The target is coenzyme F420 hydrogenase from Methanobacteriaceae.

Target sequence: MTYDAEVLVIGCGNVLFKDDGFGPTTIKEIEEHLDERPLPDNVMTIDAGTSAPHYLFSLPNPMWKKLIILDIADFGGEPGEVRILSRDDVPQGKYQDPHSLSVADPLDLTEAEIVIIACQPEDVSSPYVVYGLSESVKKAMPKAIDMVYEQVEI

Starting minibinder sequence: MDAQERKLERALRRAGFSEEQRKFTIKQFRAAREFMKENGEPTDLESILYALFSRNPFTLMRILAALQ

All structures and binding outcomes here are computed, and none has been tested experimentally.

## Mutant 1

With Q28W+L52F+P57W, binding is expected to decrease relative to the starting design, which remains the incumbent. In the original binder, Gln28 hydrogen-bonds to the backbone of target Val129, while Leu52 and Pro57 rest against target Phe17 and Pro98, respectively. The mutant cannot be placed reliably on the target. The added aromatic bulk may crowd the interface, but no single swap can be blamed.

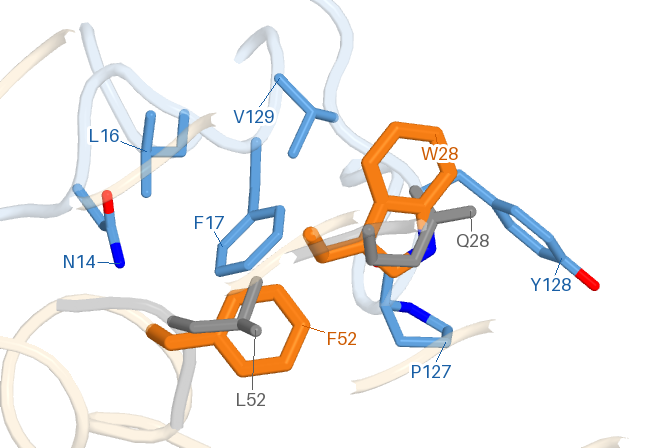
Q28W+L52F near target Phe17 and Val129, with old side chains in gray, new ones in orange and target residues in blue. The close-ups each come from a single predicted structure, whose polar contacts are dashed; the text goes by what most predictions agree on, which may be fewer bonds.

## Mutant 2

A31L+A51Q is predicted to make the binder more potent, and both swaps are carried forward. On binder helix 2, Leu31 keeps alanine's contact with target Val129 and adds a backbone hydrogen bond to target Tyr131. On helix 3, Gln51 retains the backbone bond to target Asn14, while its side chain also bonds to that residue and lies against target Leu16. Glutamine's length and amide tip plausibly suit this mixed polar and nonpolar patch, although the gain belongs to the pair.

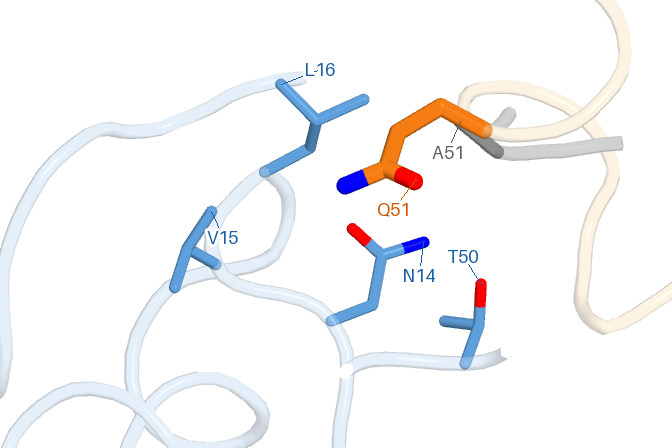
A51Q beside target Asn14, Val15, Leu16 and Thr50.

## Mutant 3

Against the incumbent, R14K+L31K+Q51H computes as worse and is dropped. Binder position 14, on helix 1, has no stable target contact with either side chain. Lys31 still meets target Val129 but loses the backbone bond to Tyr131, and binder His51 keeps only the backbone bond to target Asn14. The contacts gained in mutant 2 thus disappear, which may contribute to the decline.

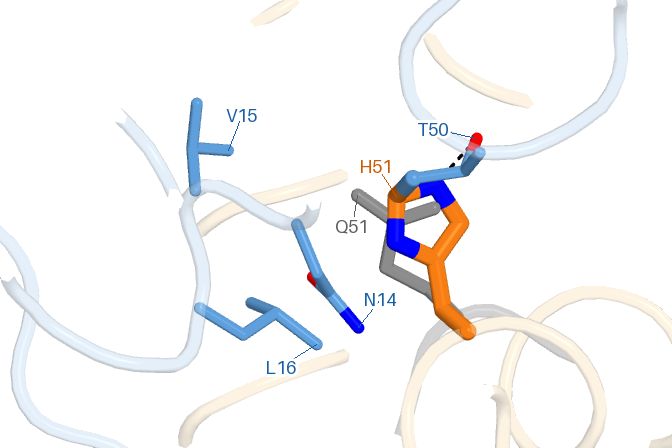
Q51H beside target Asn14, Val15, Leu16 and Thr50.

## Mutant 4

For predicted binding, L31V+N39E is harmful, so the incumbent stays. Binder Val31 contacts target Val129 without the backbone bond to Tyr131, and binder position 39 only grazes target Lys28 as either asparagine or glutamate. The unchanged binder Gln51 also loses its side-chain contacts with target Asn14 and Leu16, suggesting that swaps on helix 2 can affect how helix 3 sits.

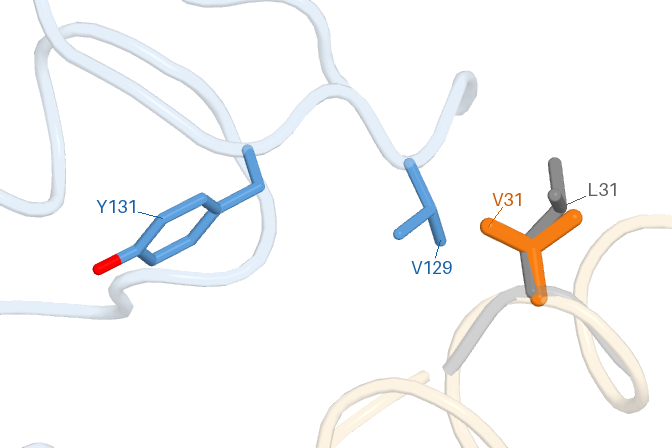
L31V beside target Val129 and Tyr131.

## Mutant 5

Per the model, F24E+L31K probably impairs recognition of the target and is not kept. On binder helix 2, the Phe24 ring lies against target Pro127 and Tyr128, whereas glutamate reaches only Tyr128. Binder Lys31 preserves leucine's contacts and Gln28 gains one with target Tyr128, but Gln51 again loses its side-chain contacts. Placing charges against this largely nonpolar loop may be costly, though neither swap is isolated.

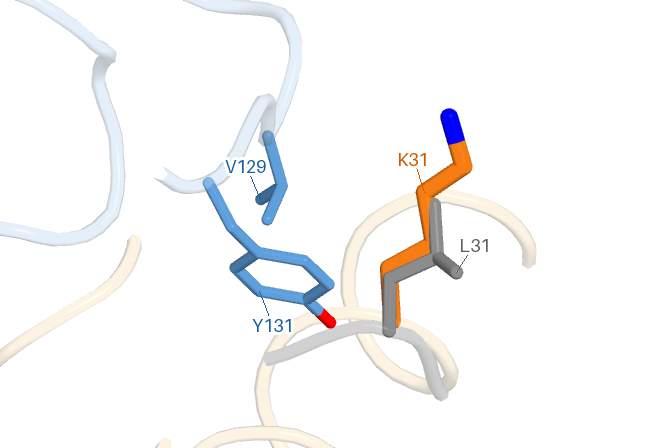
L31K beside target Val129 and Tyr131.

## Mutant 6

Once N39L+E41Y+N56D is introduced, binding is expected to increase, and this mutant becomes the incumbent. Binder Asn39 only skims target Lys28, but Leu39 settles against target Val15 and Tyr131. In the following binder loop, Tyr41 also reaches target Val15, where glutamate has no lasting contact. Binder loop position 56 stays disengaged. A likely explanation is that leucine and the tyrosine ring together bury more nonpolar surface.

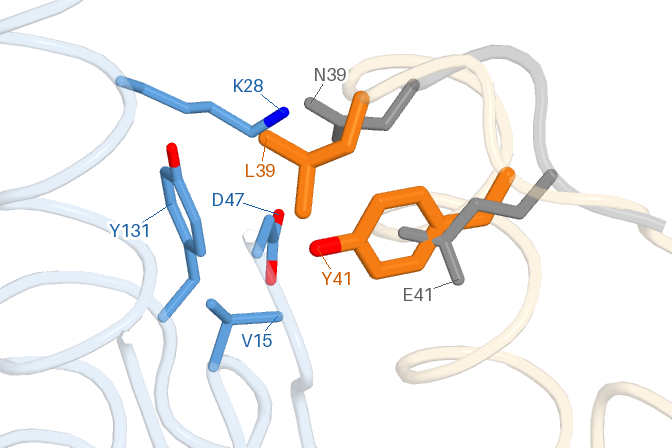
N39L+E41Y among target Val15, Lys28, Asp47 and Tyr131.

## Mutant 7

A32Y+M36I is predicted to render the binder far less potent and is discarded. On helix 2 of the incumbent, Ala32 sits against target Leu16, which binder Met36 only brushes. The mutant has no dependable binding arrangement. A tyrosine ring may not fit where a methyl group already meets the target, although the isoleucine could also contribute.

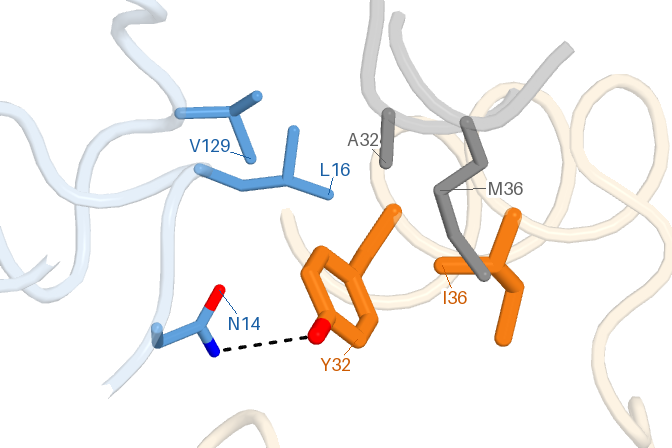
A32Y+M36I near target Asn14, Leu16 and Val129.

## Mutant 8

Compared with the incumbent, K23E+F35I+F58G computes as better, and all three swaps are adopted. On binder helix 2, Phe35 contacts target Val129 and Tyr131, whereas Ile35 contacts target Leu16 and Tyr131. The smaller, branched side chain may fit this hydrophobic patch more comfortably. Binder positions 23 (helix 2) and 58 (helix 4) make no persistent target contact before or after, but indirect effects cannot be excluded.

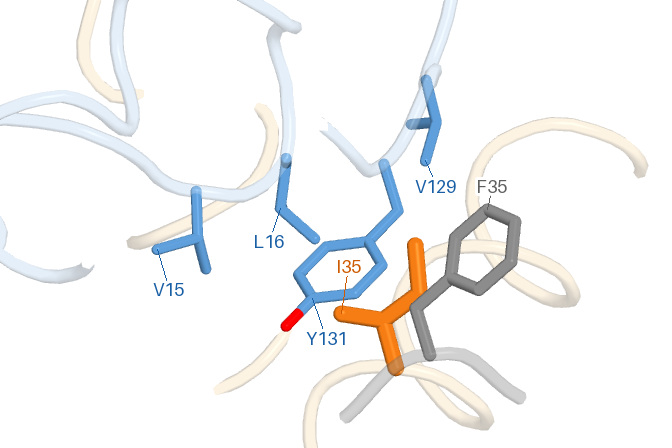
F35I among target Val15, Leu16, Val129 and Tyr131.

## Mutant 9

For modeled binding, A32W+P57Y is very harmful, and the incumbent stands. Large rings replace binder Ala32, which meets target Leu16, and Pro57 on helix 4, which meets target Pro98. No trustworthy placement emerges. The parallel with mutant 7 suggests limited room at position 32, though the swap at 57 may add to the damage.

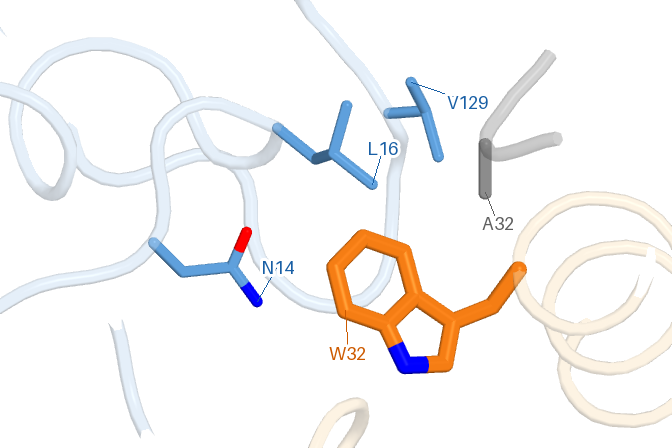
A32W near target Asn14, Leu16 and Val129.

## Mutant 10

With P57Q+L60Y, binding is expected to stay about level, leaving the incumbent in place. On binder helix 4, Gln57 maintains proline's contact with target Pro98, while Tyr60 gives up leucine's marginal contact with target His99. Elsewhere, binder Gln51 loses its side-chain bond to target Asn14, Arg55 its salt bridge to target Asp20, and Met61 its contact with target His99. The contacts do not explain why these losses are tolerated.

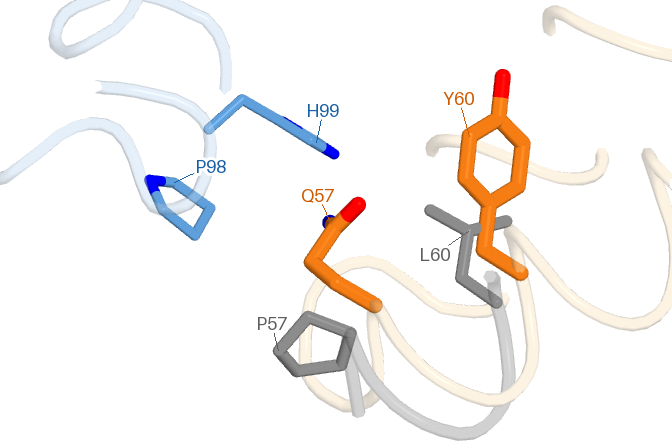
P57Q+L60Y beside target Pro98 and His99.

## Mutant 11

F24S+L60Y is predicted to leave the binder about equally potent and is not adopted. Binder Ser24 lacks the ring's contacts with target Pro127 and Tyr128, and Gln51 loses its side-chain interactions. However, binder Tyr60 this time leans on target His99, while Gln28 and Tyr41 gain packing against target Val129 and Asp47, respectively. These gains may offset the losses.

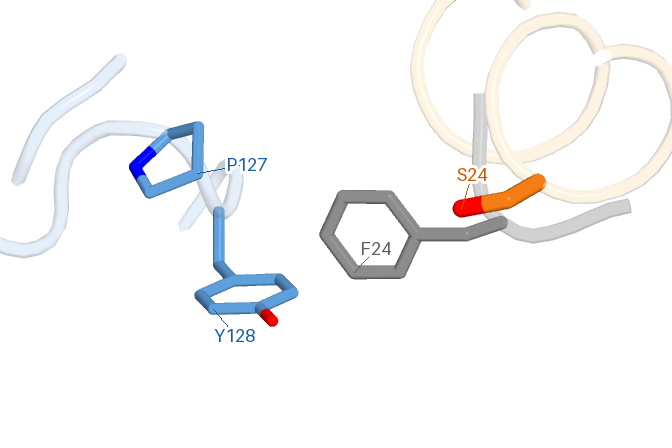
F24S beside target Pro127 and Tyr128.

## Mutant 12

Set against the incumbent, I35E+S54R+R55A computes as far worse and is rejected. In the loop after binder helix 3, Ser54 normally hydrogen-bonds to target Asn14 and touches Thr50, while Arg55 pairs with target Asp20. The new Arg54 takes over that salt bridge, but serine's contacts vanish and Ala55 is disengaged. Binder Glu35 still lies against target Leu16 and Tyr131, although binder Leu39 loses contact with the latter. Both the carboxylate in a hydrophobic patch and the missing serine are plausible causes.

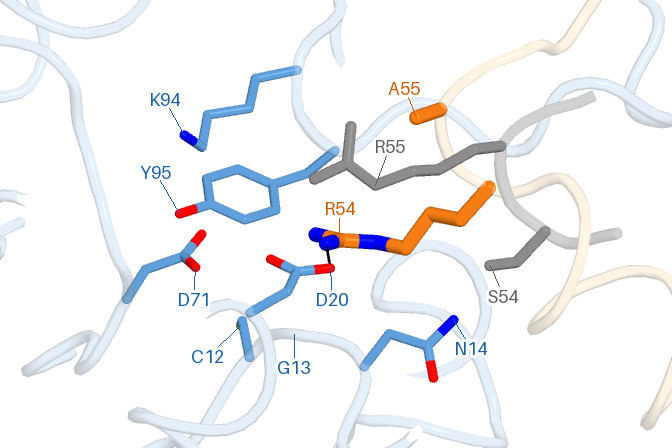
S54R+R55A near target Asn14, Asp20 and Asp71.

## Mutant 13

For predicted binding, L31G+L52V+L60A is largely inconsequential, and the incumbent is retained. Binder Leu31, by now without its backbone bond, contacts target Val129, and Leu52 contacts target Phe17. Gly31 and Val52 reach these partners only faintly, with Val52 also grazing target Leu16. Binder Ala60 loses a slight contact with target His99. The tolerance suggests that these leucines are not essential in this background.

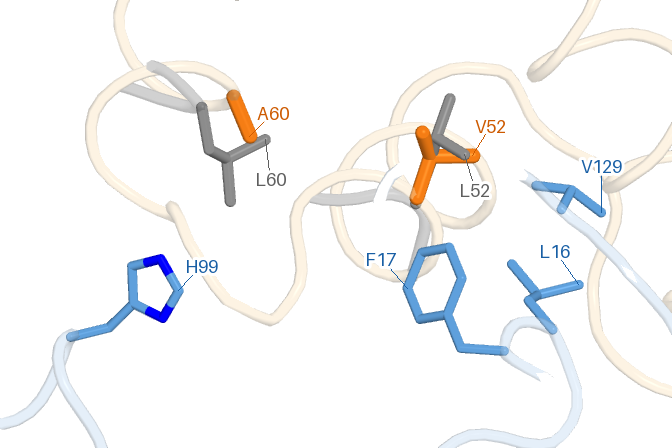
L52V+L60A near target Leu16, Phe17 and His99.

## Mutant 14

According to the model, F24W+P57D+L60E probably leaves recognition intact, without displacing the incumbent. Binder Trp24 covers target Pro127 and Tyr128 as phenylalanine does, and Asp57 still meets target Pro98. Binder Glu60 turns a glancing contact with target His99 into a hydrogen bond, and Tyr41 gains packing against target Asp47. Helix 4 appears to accept acidic side chains here, but the added contacts bring no clear net benefit.

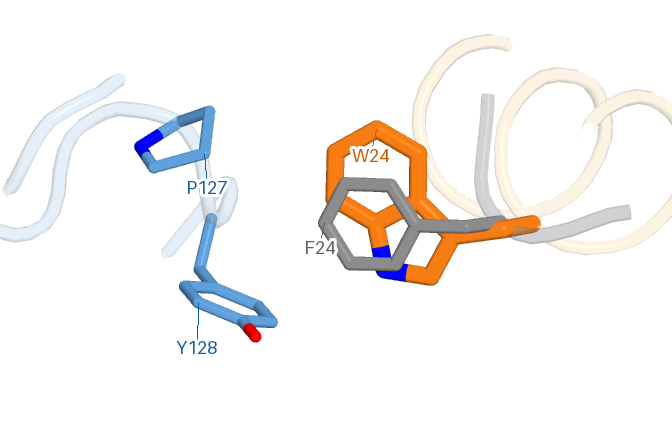
F24W beside target Pro127 and Tyr128.

## Mutant 15

Once L31K+M36D+Q51H is introduced, binding is expected to fall sharply, so the incumbent stays. The binder sits differently on the target. Its position 31 leaves target Val129 for a faint contact with Asp47, and its position 36 trades a light touch on target Leu16 for a hydrogen bond to target His54. Binder His51 abandons target Asn14 and Leu16, making a backbone bond to target Thr50 and resting against target Ser51 and His54. Replacing nonpolar residues with charges while removing the glutamine may disfavor the original arrangement.

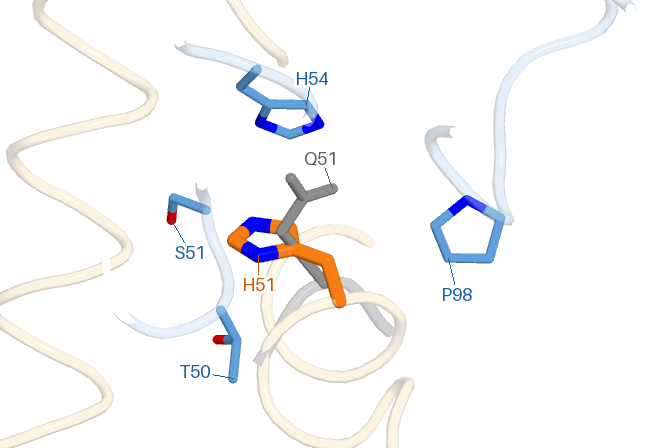
Q51H near target Thr50, Ser51 and His54, with the old binder superimposed on the new pose.

## Mutant 16

Q28F+A32Y+S54N is predicted to make the binder far less potent and is dropped. In the incumbent, Gln28 bonds to the backbone of target Val129, Ala32 abuts target Leu16, and Ser54 engages target Asn14 and Thr50. The mutant's placement is too uncertain to assign new contacts. Crowding at position 32 would fit mutants 7 and 9, but phenylalanine also removes a hydrogen-bonding group at 28.

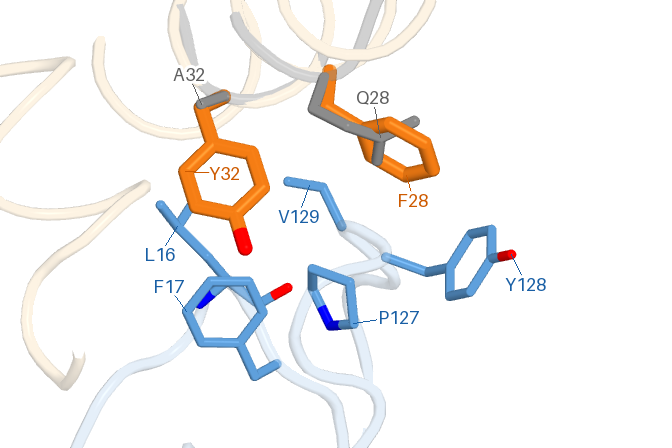
Q28F+A32Y near target Leu16, Tyr128 and Val129, with the mutant superimposed on the earlier design's pose.

## Mutant 17

Relative to the incumbent, Q28F+Y41M+Q51Y computes as worse and is not kept. Binder Phe28 lies against target Tyr128 and Val129 but cannot make glutamine's hydrogen bond. Met41 loses tyrosine's bond to target Asp47 and only skims target Val15. Binder Tyr51 keeps the backbone bond and packing with target Asn14 and reaches Thr50, but loses the side-chain bond and the contact with target Leu16. The new aromatic contacts apparently fail to compensate.

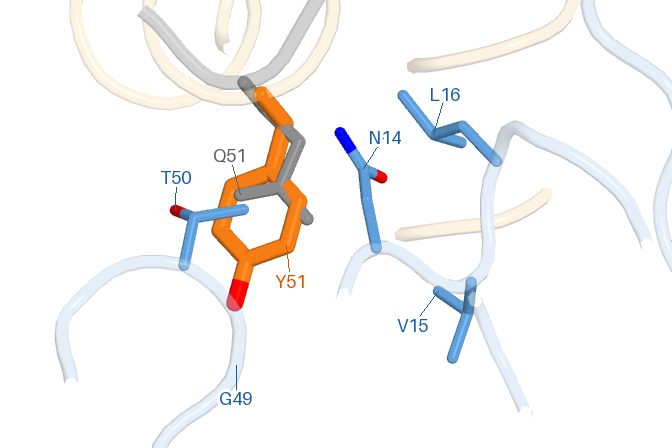
Q51Y beside target Asn14, Leu16 and Thr50.

## Final design and target preferences

The best design overall is mutant 8, which carries K23E+A31L+F35I+N39L+E41Y+A51Q+N56D+F58G. It is predicted to bind far better than the starting design, and its interface is modeled with confidence.

Final sequence: MDAQERKLERALRRAGFSEEQREFTIKQFRLAREIMKELGYPTDLESILYQLFSRDPGTLMRILAALQ

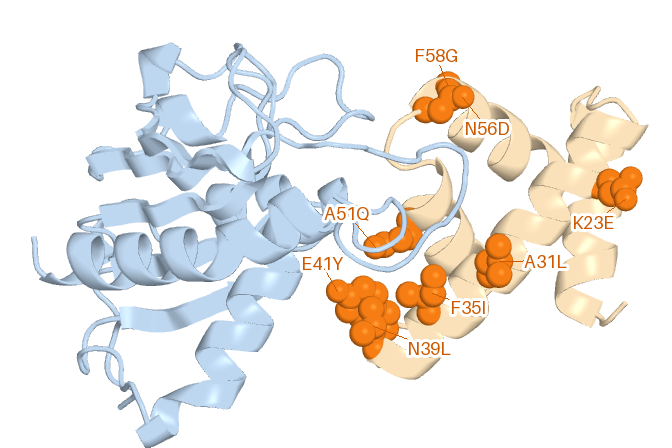
The final complex, with the target in pale blue, the binder in pale orange and side chains that differ from the start as orange spheres.

The predictions favor a nonpolar face on binder helix 2 against target Val15, Leu16, Val129 and Tyr131. It combines a small Ala32 with aliphatic Leu31, Ile35 and Leu39, and extends to Tyr41, which contacts target Val15 and hydrogen-bonds to target Asp47. They also favor well-placed polar side chains: binder Gln28 for the backbone of target Val129, Gln51 and Ser54 for target Asn14, and Arg55 for target Asp20. Because swaps always come in groups, these individual roles are inferred, and some of the bonds can lapse without a net penalty.

Other contacts appear more forgiving. Binder position 24 accepts serine or tryptophan, 52 accepts valine, 57 accepts glutamine or aspartate, and 60 varies widely. Position 31 even tolerates glycine in the final background, although every mutant with lysine there fares worse.

Above all, the predictions disfavor mutants with a large aromatic residue at binder position 32. They also weigh against combinations that put rings in place of Gln28 or Gln51, aromatics at 57, charges at 31, 35 or 36, or a larger residue in place of Ser54.